Scientist: The target is a TetR family transcriptional regulator from Alphaproteobacteria: MRRTKEEAEQTRTAILDVAEHIFAEKGVSSASLESISRAAGVTRGAFYWHFKDKTDLLTALRARRLLPQEGILAMAAEQGYDDPLGLLEAAGHEMLAIFEVDESQQRMFRILSHMVEDEETARCIRDINNQMFELLRRIARQARSNGTLSPDFTPEEAAVLMMSTMHGLLSEWLRSAKAFPLSVLGWKILSSQMSLLRGCENARRP

The starting design is an 82-residue minibinder: KEELLEWIEEAKEELSEYDEEYLRDLEEIEREAREAETPSEVERVLFKMLDASAKFYERIRRLMEEGGDDELLRWYRRWRRR

Co-folded model of the target and the binder:
Amino acid sequence: MRRTKEEAEQTRTAILDVAEHIFAEKGVSSASLESISRAAGVTRGAFYWHFKDKTDLLTALRARRLLPQEGILAMAAEQGYDDPLGLLEAAGHEMLAIFEVDESQQRMFRILSHMVEDEETARCIRDINNQMFELLRRIARQARSNGTLSPDFTPEEAAVLMMSTMHGLLSEWLRSAKAFPLSVLGWKILSSQMSLLRGCENARRP
Amino acid sequence: KEELLEWIEEAKEELSEYDEEYLRDLEEIEREAREAETPSEVERVLFKMLDASAKFYERIRRLMEEGGDDELLRWYRRWRRR
């Protein structure tokens, strides 16, 4: 009598793998829990043992695709850094490099970018996206506090710019069927964005 | 610092097995992380780790563009399916 933790975890992983692909391809609104359980080859009872609803699935998918640097950046936002904008630039460059080759990250981005009609699911997605926005805002406040953020931007405006720029790059790259070199072009765009947020030395001194 | 060391150890065990350049970078970064005592020193190590990680994934991208069946690329594809 030894249904092990390993067997339960294998079933959980199988469900998550199927859900990730279905949500990424067809959207969260279009996918039923029944279709996911059928595609995963599990009974409805086994499915419900692991996940109660779509929101539970989304939360678990997000959790398993979190990258280590995200937690480290969150802790960094609490401690203060000498060069917060440089840190965000470096993290953005790494994310672009990862995203260009990591289909799981591409799928997760598609999932979080779908427009959904279900209010509970839409709220879940908003909460996930708000966590990243708040992280960017807190790090931008450090840049304001230590004088490295241009006075032309509030920390909130800087966070909106950074979030919008990254989202736009990833979205356009996927929408165009990967028509441009993401890391190469993205690096150039992020570097220009960070120059704008720091303020041009010469532009501020005439 | 503890989370940064955990990231380095995970990368060494999981991602660098078939990429000697990344492994060398990680060993140096790990040494620096263990010696870092101030927040500024930890920050510098974090910058180095982000850069090393980006370079590793850029190497994966180049291998994919070459269309080869390189051992590193085969391993990476298997690893990502976990």

Where does it sit?

Colleague: Mainly its third helix lies along the target's helices, running from Tyr81 and Asp82 in a loop, past Ile72, Leu87 and Ala90, to Glu94 and Val101. Every structure and binding effect here is computed, not measured. Each mutant is compared with the template, the best design so far.

Scientist: Take L46A, R61M and R80N. The binder's Leu46 touches the target's Ile72 and Leu87, while Arg61 and Arg80 form salt bridges with its Glu100 and Asp102.

Colleague: Predicted affinity falls sharply. Ala46 loses Leu87 and both bridges go, although Asn80 hydrogen-bonds to the target's Glu103 backbone. The losses may add up.

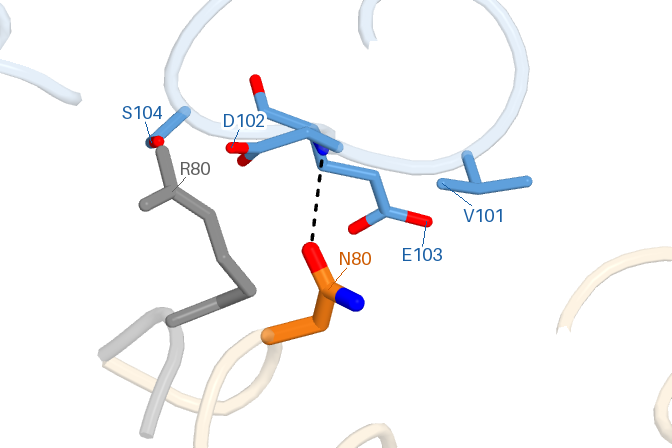
R80N near the target's Asp102 and Glu103, with the old side chain gray, the new one orange and target residues blue. In every panel, a dashed line is a polar contact in that particular model; some don't hold up in repeat predictions, and the text doesn't count them.

Scientist: What about L46I, Y57F and R61N? The binder's Tyr57 rests on the target's Ala97, Ile98 and Val101.

Colleague: Predicted binding is essentially unchanged. Phe57 keeps those contacts, so the hydroxyl seems dispensable. Ile46 trades the target's Leu87 for Tyr81, and Asn61 still touches Glu100 without a salt bridge.

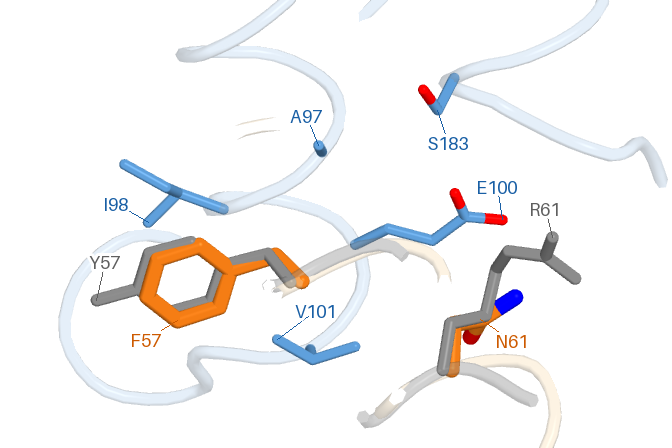
Y57F and R61N beside the target's Ala97, Ile98, Glu100 and Val101.

Scientist: And E10M, A54G and R80A? Besides Arg80's bridge, the binder's Glu10 grazes the target's Pro68, and Ala54 touches its Glu94.

Colleague: The set is predicted to be harmless. Met10 and Ala80 make no lasting contact, and Gly54 hardly any, suggesting that the Asp102 bridge contributes little.

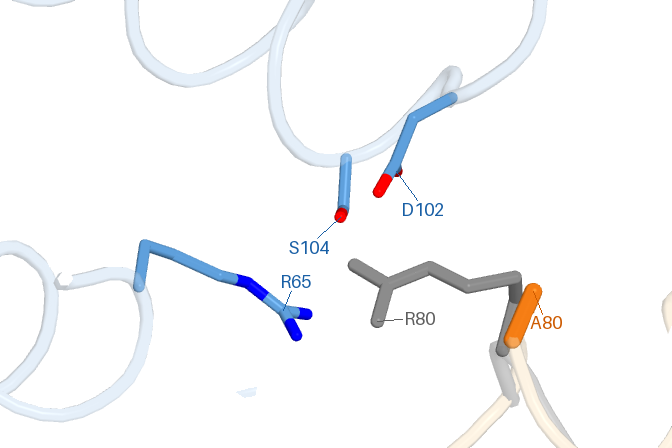
R80A near the target's Arg65, Asp102 and Ser104.

Scientist: Consider S40E, E43K and M64R. The binder's Ser40 hydrogen-bonds to the target's Asp82, Glu43 to the backbone of its Asp82 and Asp83, and Met64 touches its Val101.

Colleague: The predicted effect is strongly negative, and no reliable pose emerges. Lysine probably cannot accept the backbone hydrogen bonds as glutamate does, and Glu40 could repel Asp82.

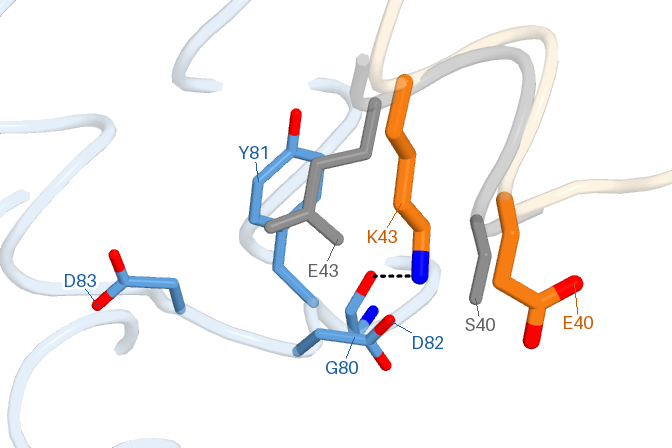
E43K and S40E at the target's loop from Gly80 to Asp83.

Scientist: Suppose those positions get S40K, E43Q and M64A.

Colleague: Predicted binding is reduced. Lys40 touches the target's Asp82 without a hydrogen bond, Gln43 shifts its backbone bonds to Gly80 and Asp82, and Ala64 leaves Val101. Both ends of the helix may be loosened.

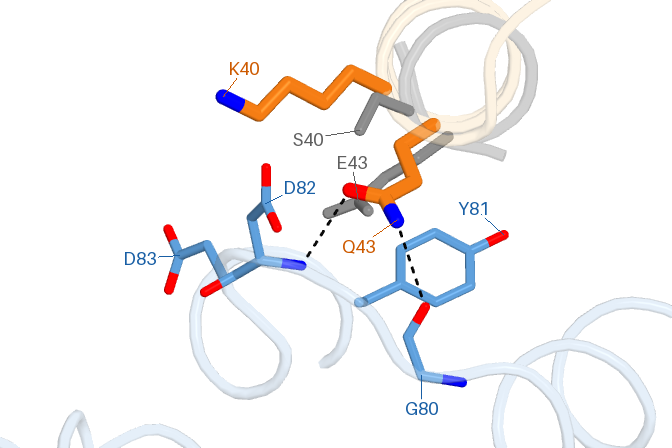
E43Q and S40K beside the target's Gly80, Tyr81, Asp82 and Asp83.

Scientist: How do E10D, L46V and A54P fare, at the positions facing the target's Pro68, Leu87 and Glu94?

Colleague: Predicted affinity falls steeply, with no dependable pose. Pro54 is a plausible culprit, since proline in mid-helix breaks backbone hydrogen bonding, but Val46 could contribute.

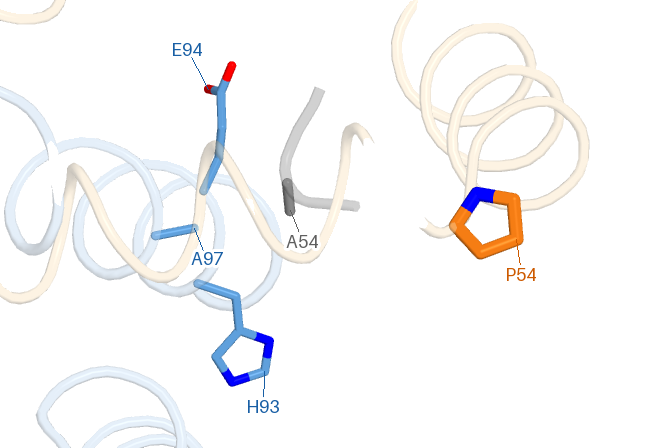
A54P, overlaid on the template's pose, near the target's His93, Glu94 and Ala97.

Scientist: Then E3P, S16K and A54R? The binder's Glu3 touches the target's Met75, Ser16 has no regular partner, and Ala54 meets Glu94.

Colleague: Predicted affinity rises, and this mutant becomes the template. Pro3 and Lys16 make no stable contact, but Arg54 spans the target's His93, Glu94 and Trp187. The binder's Pro39 and Val42 also settle against the target's Tyr81, while its Trp7 loses contacts. Arginine's reach may help, though no mutant isolates it.

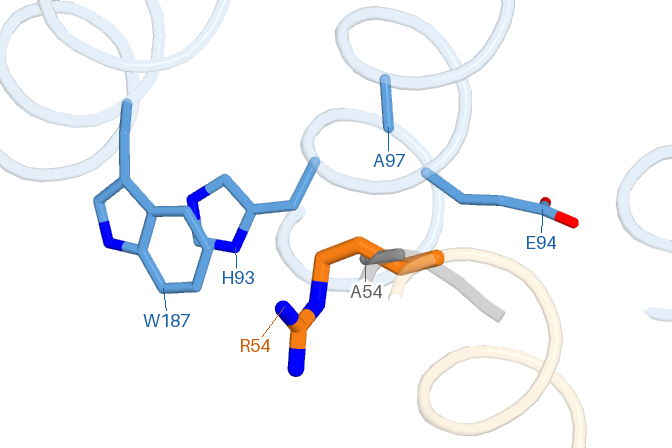
A54R beside the target's His93, Glu94, Ala97 and Trp187.

Scientist: What of L46M, E58W and R61W? The binder's Leu46 now touches the target's Ile72, Met75, Tyr81 and Leu87, Glu58 brushes its Ala97, and Arg61 bridges to its Glu100.

Colleague: Predicted binding is about unchanged. Met46 fills the same hydrophobic patch, Trp58 reaches the target's Trp187, and Trp61 hydrogen-bonds to Glu100. Added aromatic bulk apparently buys nothing overall.

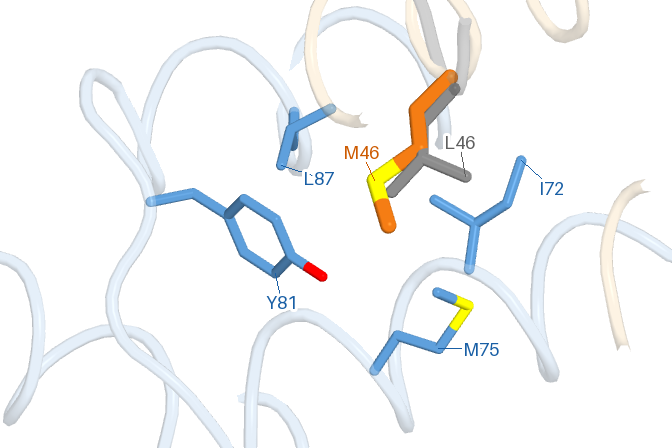
L46M among the target's Ile72, Met75, Tyr81 and Leu87.

Scientist: Try E43Y, L46V and R82N. The binder's Glu43 holds the target's loop, Leu46 covers that patch, and Arg82 skims the target's Asp17.

Colleague: This mutant is inferior by the score. Tyr43 lies against the target's Tyr81, Asp83 and Leu87 without the backbone bonds, Val46 retains only Ile72, and Asn82 makes only glancing contacts. Lost bonding and thinner packing could both matter.

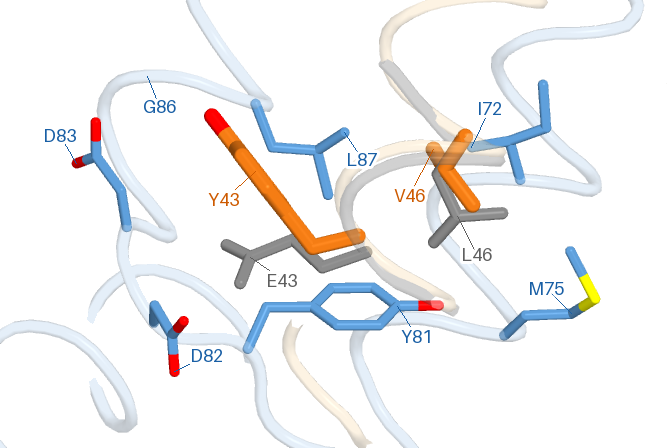
E43Y and L46V near the target's Ile72, Tyr81, Asp83 and Leu87.

Scientist: And E43Q and L46F with R54N, replacing the arginine against the target's His93, Glu94 and Trp187?

Colleague: The predicted effect is negative. Gln43 keeps the backbone bonds and Phe46 the hydrophobic partners, so their contacts don't explain it. Asn54 scarcely reaches the target, which may be the cost.

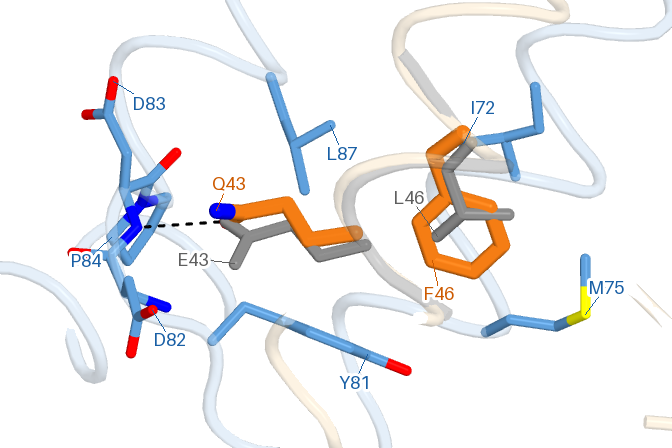
E43Q and L46F near the target's Met75, Tyr81, Asp82, Asp83 and Leu87.

Scientist: What happens with E43W, R54V and Y57L, where the old residues meet the target's loop, His93 and Ile98 respectively?

Colleague: Predicted binding is greatly reduced. Trp43 swaps the backbone bonds for packing around the target's Met75 and Tyr81, Val54 loses Trp187, and Leu57 misses Val101. Nonpolar contact seems a poor substitute for those bonds.

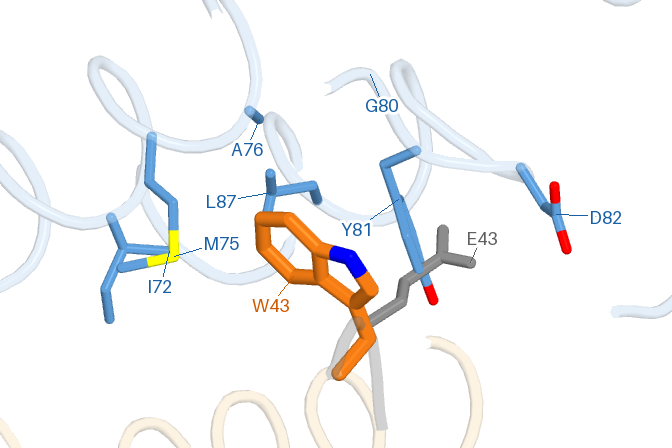
E43W among the target's Met75, Ala76, Tyr81 and Leu87.

Scientist: Take E43L, F47Y and R61K. Between the binder's loop-holding Glu43 and bridging Arg61, Phe47 lies on the target's Gly86, Leu87 and Ala90.

Colleague: They are predicted to be very harmful. Lys61 preserves its bridge and Tyr47 adds hydrogen bonds to the target's Asp83 and Leu87, but Leu43 cannot bond to the loop. That loss may outweigh the additions.

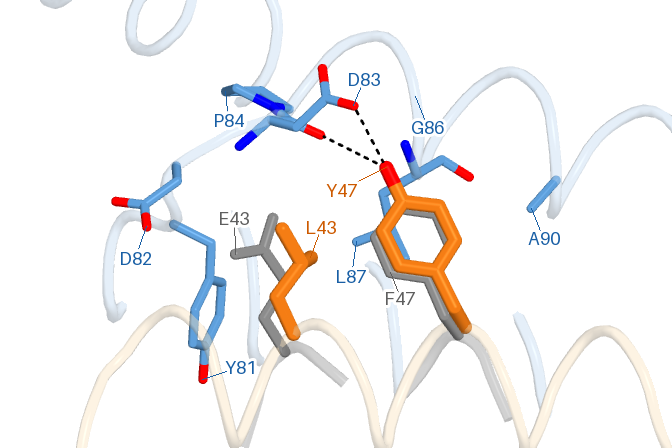
E43L and F47Y near the target's Asp82, Asp83, Gly86 and Leu87.

Scientist: How about L46K, F47Q and L50V? The binder's Leu46 and Phe47 share the target's Leu87, and Leu50 touches its Gln69, Ile72, Ala90 and Ala91.

Colleague: Predicted affinity falls a long way, leaving the pose uncertain. Burying charged and polar groups on this hydrophobic surface is probably costly, and valine suits a helix less well than leucine.

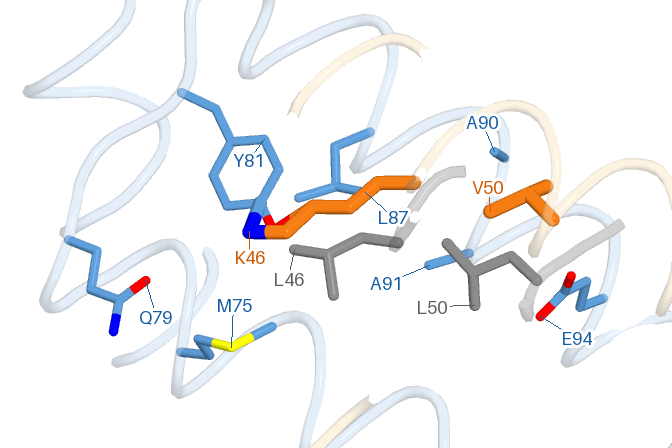
L50V and L46K near the target's Met75, Leu87, Ala90 and Ala91.

Scientist: Now L46T, R54Y and R81E. The binder's Leu46 and Arg54 sit as before, and Arg81 grazes the target's Asp17.

Colleague: The predicted effect is neutral. Thr46 gives up most of the patch but hydrogen-bonds to the target's Tyr81, which may compensate. Tyr54 covers its His93, Glu94 and Ala97, and Glu81 makes no lasting contact.

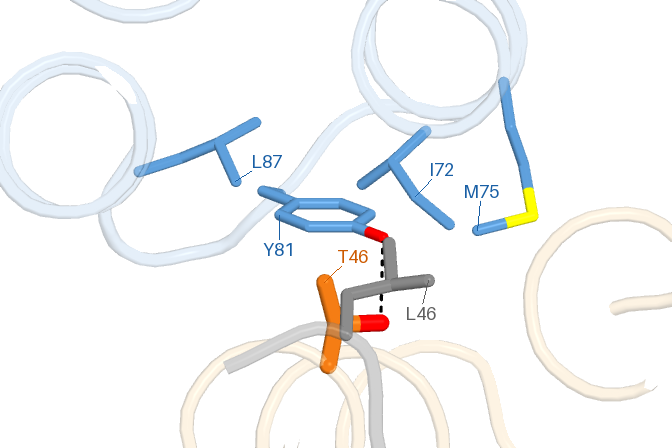
L46T beside the target's Ile72, Met75, Tyr81 and Leu87.

Scientist: And D25E, F47L and K55R? Of these binder residues, only Phe47 consistently touches the target, around Leu87.

Colleague: Predicted binding is improved, making this the template. Leu47 keeps only Leu87, while Glu25 and Arg55 stay clear. The binder's Pro3 gains the target's Gly71 and Met75, and its Leu4 gains Ile72, which Leu50 loses. A smaller residue at 47 might let the binder reseat, but the contacts don't settle the cause.

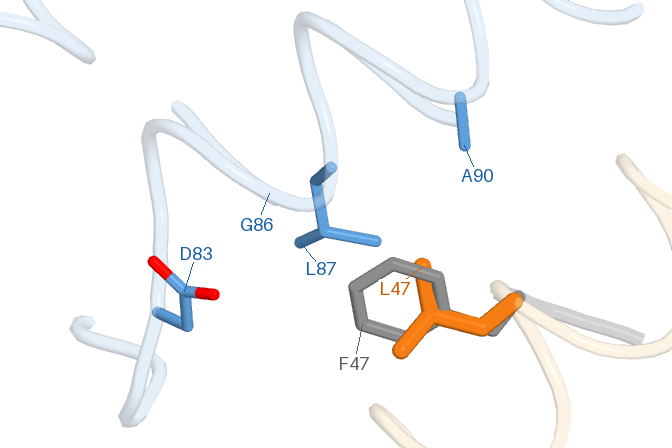
F47L near the target's Asp83, Gly86, Leu87 and Ala90.

Scientist: What about S53N, M64W and R80M? The binder's Ser53 hydrogen-bonds to the target's Glu94, Met64 touches its Val101, and Arg80 lies against its Asp102 and Glu103.

Colleague: The predicted effect is strongly negative. Asn53 keeps the bond and Met80 still meets Asp102, but Trp64 hardly touches Val101, and the binder's Pro3 and Leu4 lose their contacts. Tryptophan may fit poorly and shift the pose.

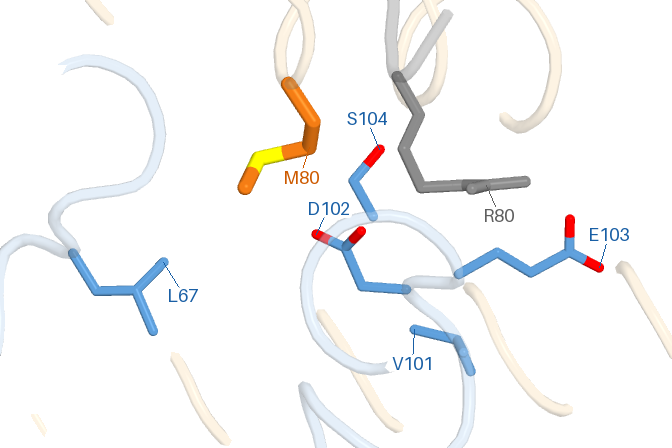
R80M near the target's Val101, Asp102 and Glu103.

Scientist: Which design comes out best?

Colleague: The one carrying E3P, S16K, D25E, F47L, A54R and K55R. It is far superior to the start by the score, with a confidently predicted interface: KEPLLEWIEEAKEELKEYDEEYLRELEEIEREAREAETPSEVERVLLKMLDASRRFYERIRRLMEEGGDDELLRWYRRWRRR

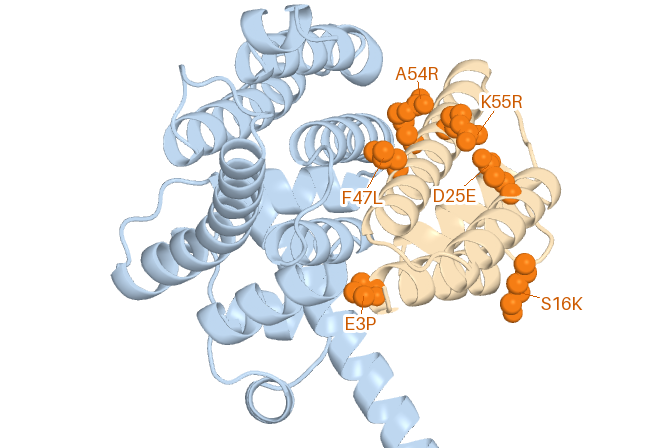
The final complex, with the target pale blue, the binder pale orange and the changed side chains as orange spheres.

Scientist: So what does this target want?

Colleague: The predictions favor Ser40 and Glu43 on the binder, hydrogen-bonding to the target's Asp82 loop. Every mutant replacing Glu43 fares worse, despite that glutamate's like charge beside Asp82.

They favor leucines at binder positions 46, 47 and 50, over the target's Ile72, Leu87 and Ala90, though 46 also tolerates isoleucine, methionine or threonine. Further along, they favor Ser53 bonding to the target's Glu94, a long side chain such as arginine at 54 against His93, an aromatic ring at 57 on Ile98, and Met64 on Val101. The salt bridges from binder positions 61 and 80 each look dispensable.

They disfavor proline in mid-helix, charge in the hydrophobic patch, and trading the loop's hydrogen bonds for bulk. Since the mutations come in groups, each single-position preference remains an inference.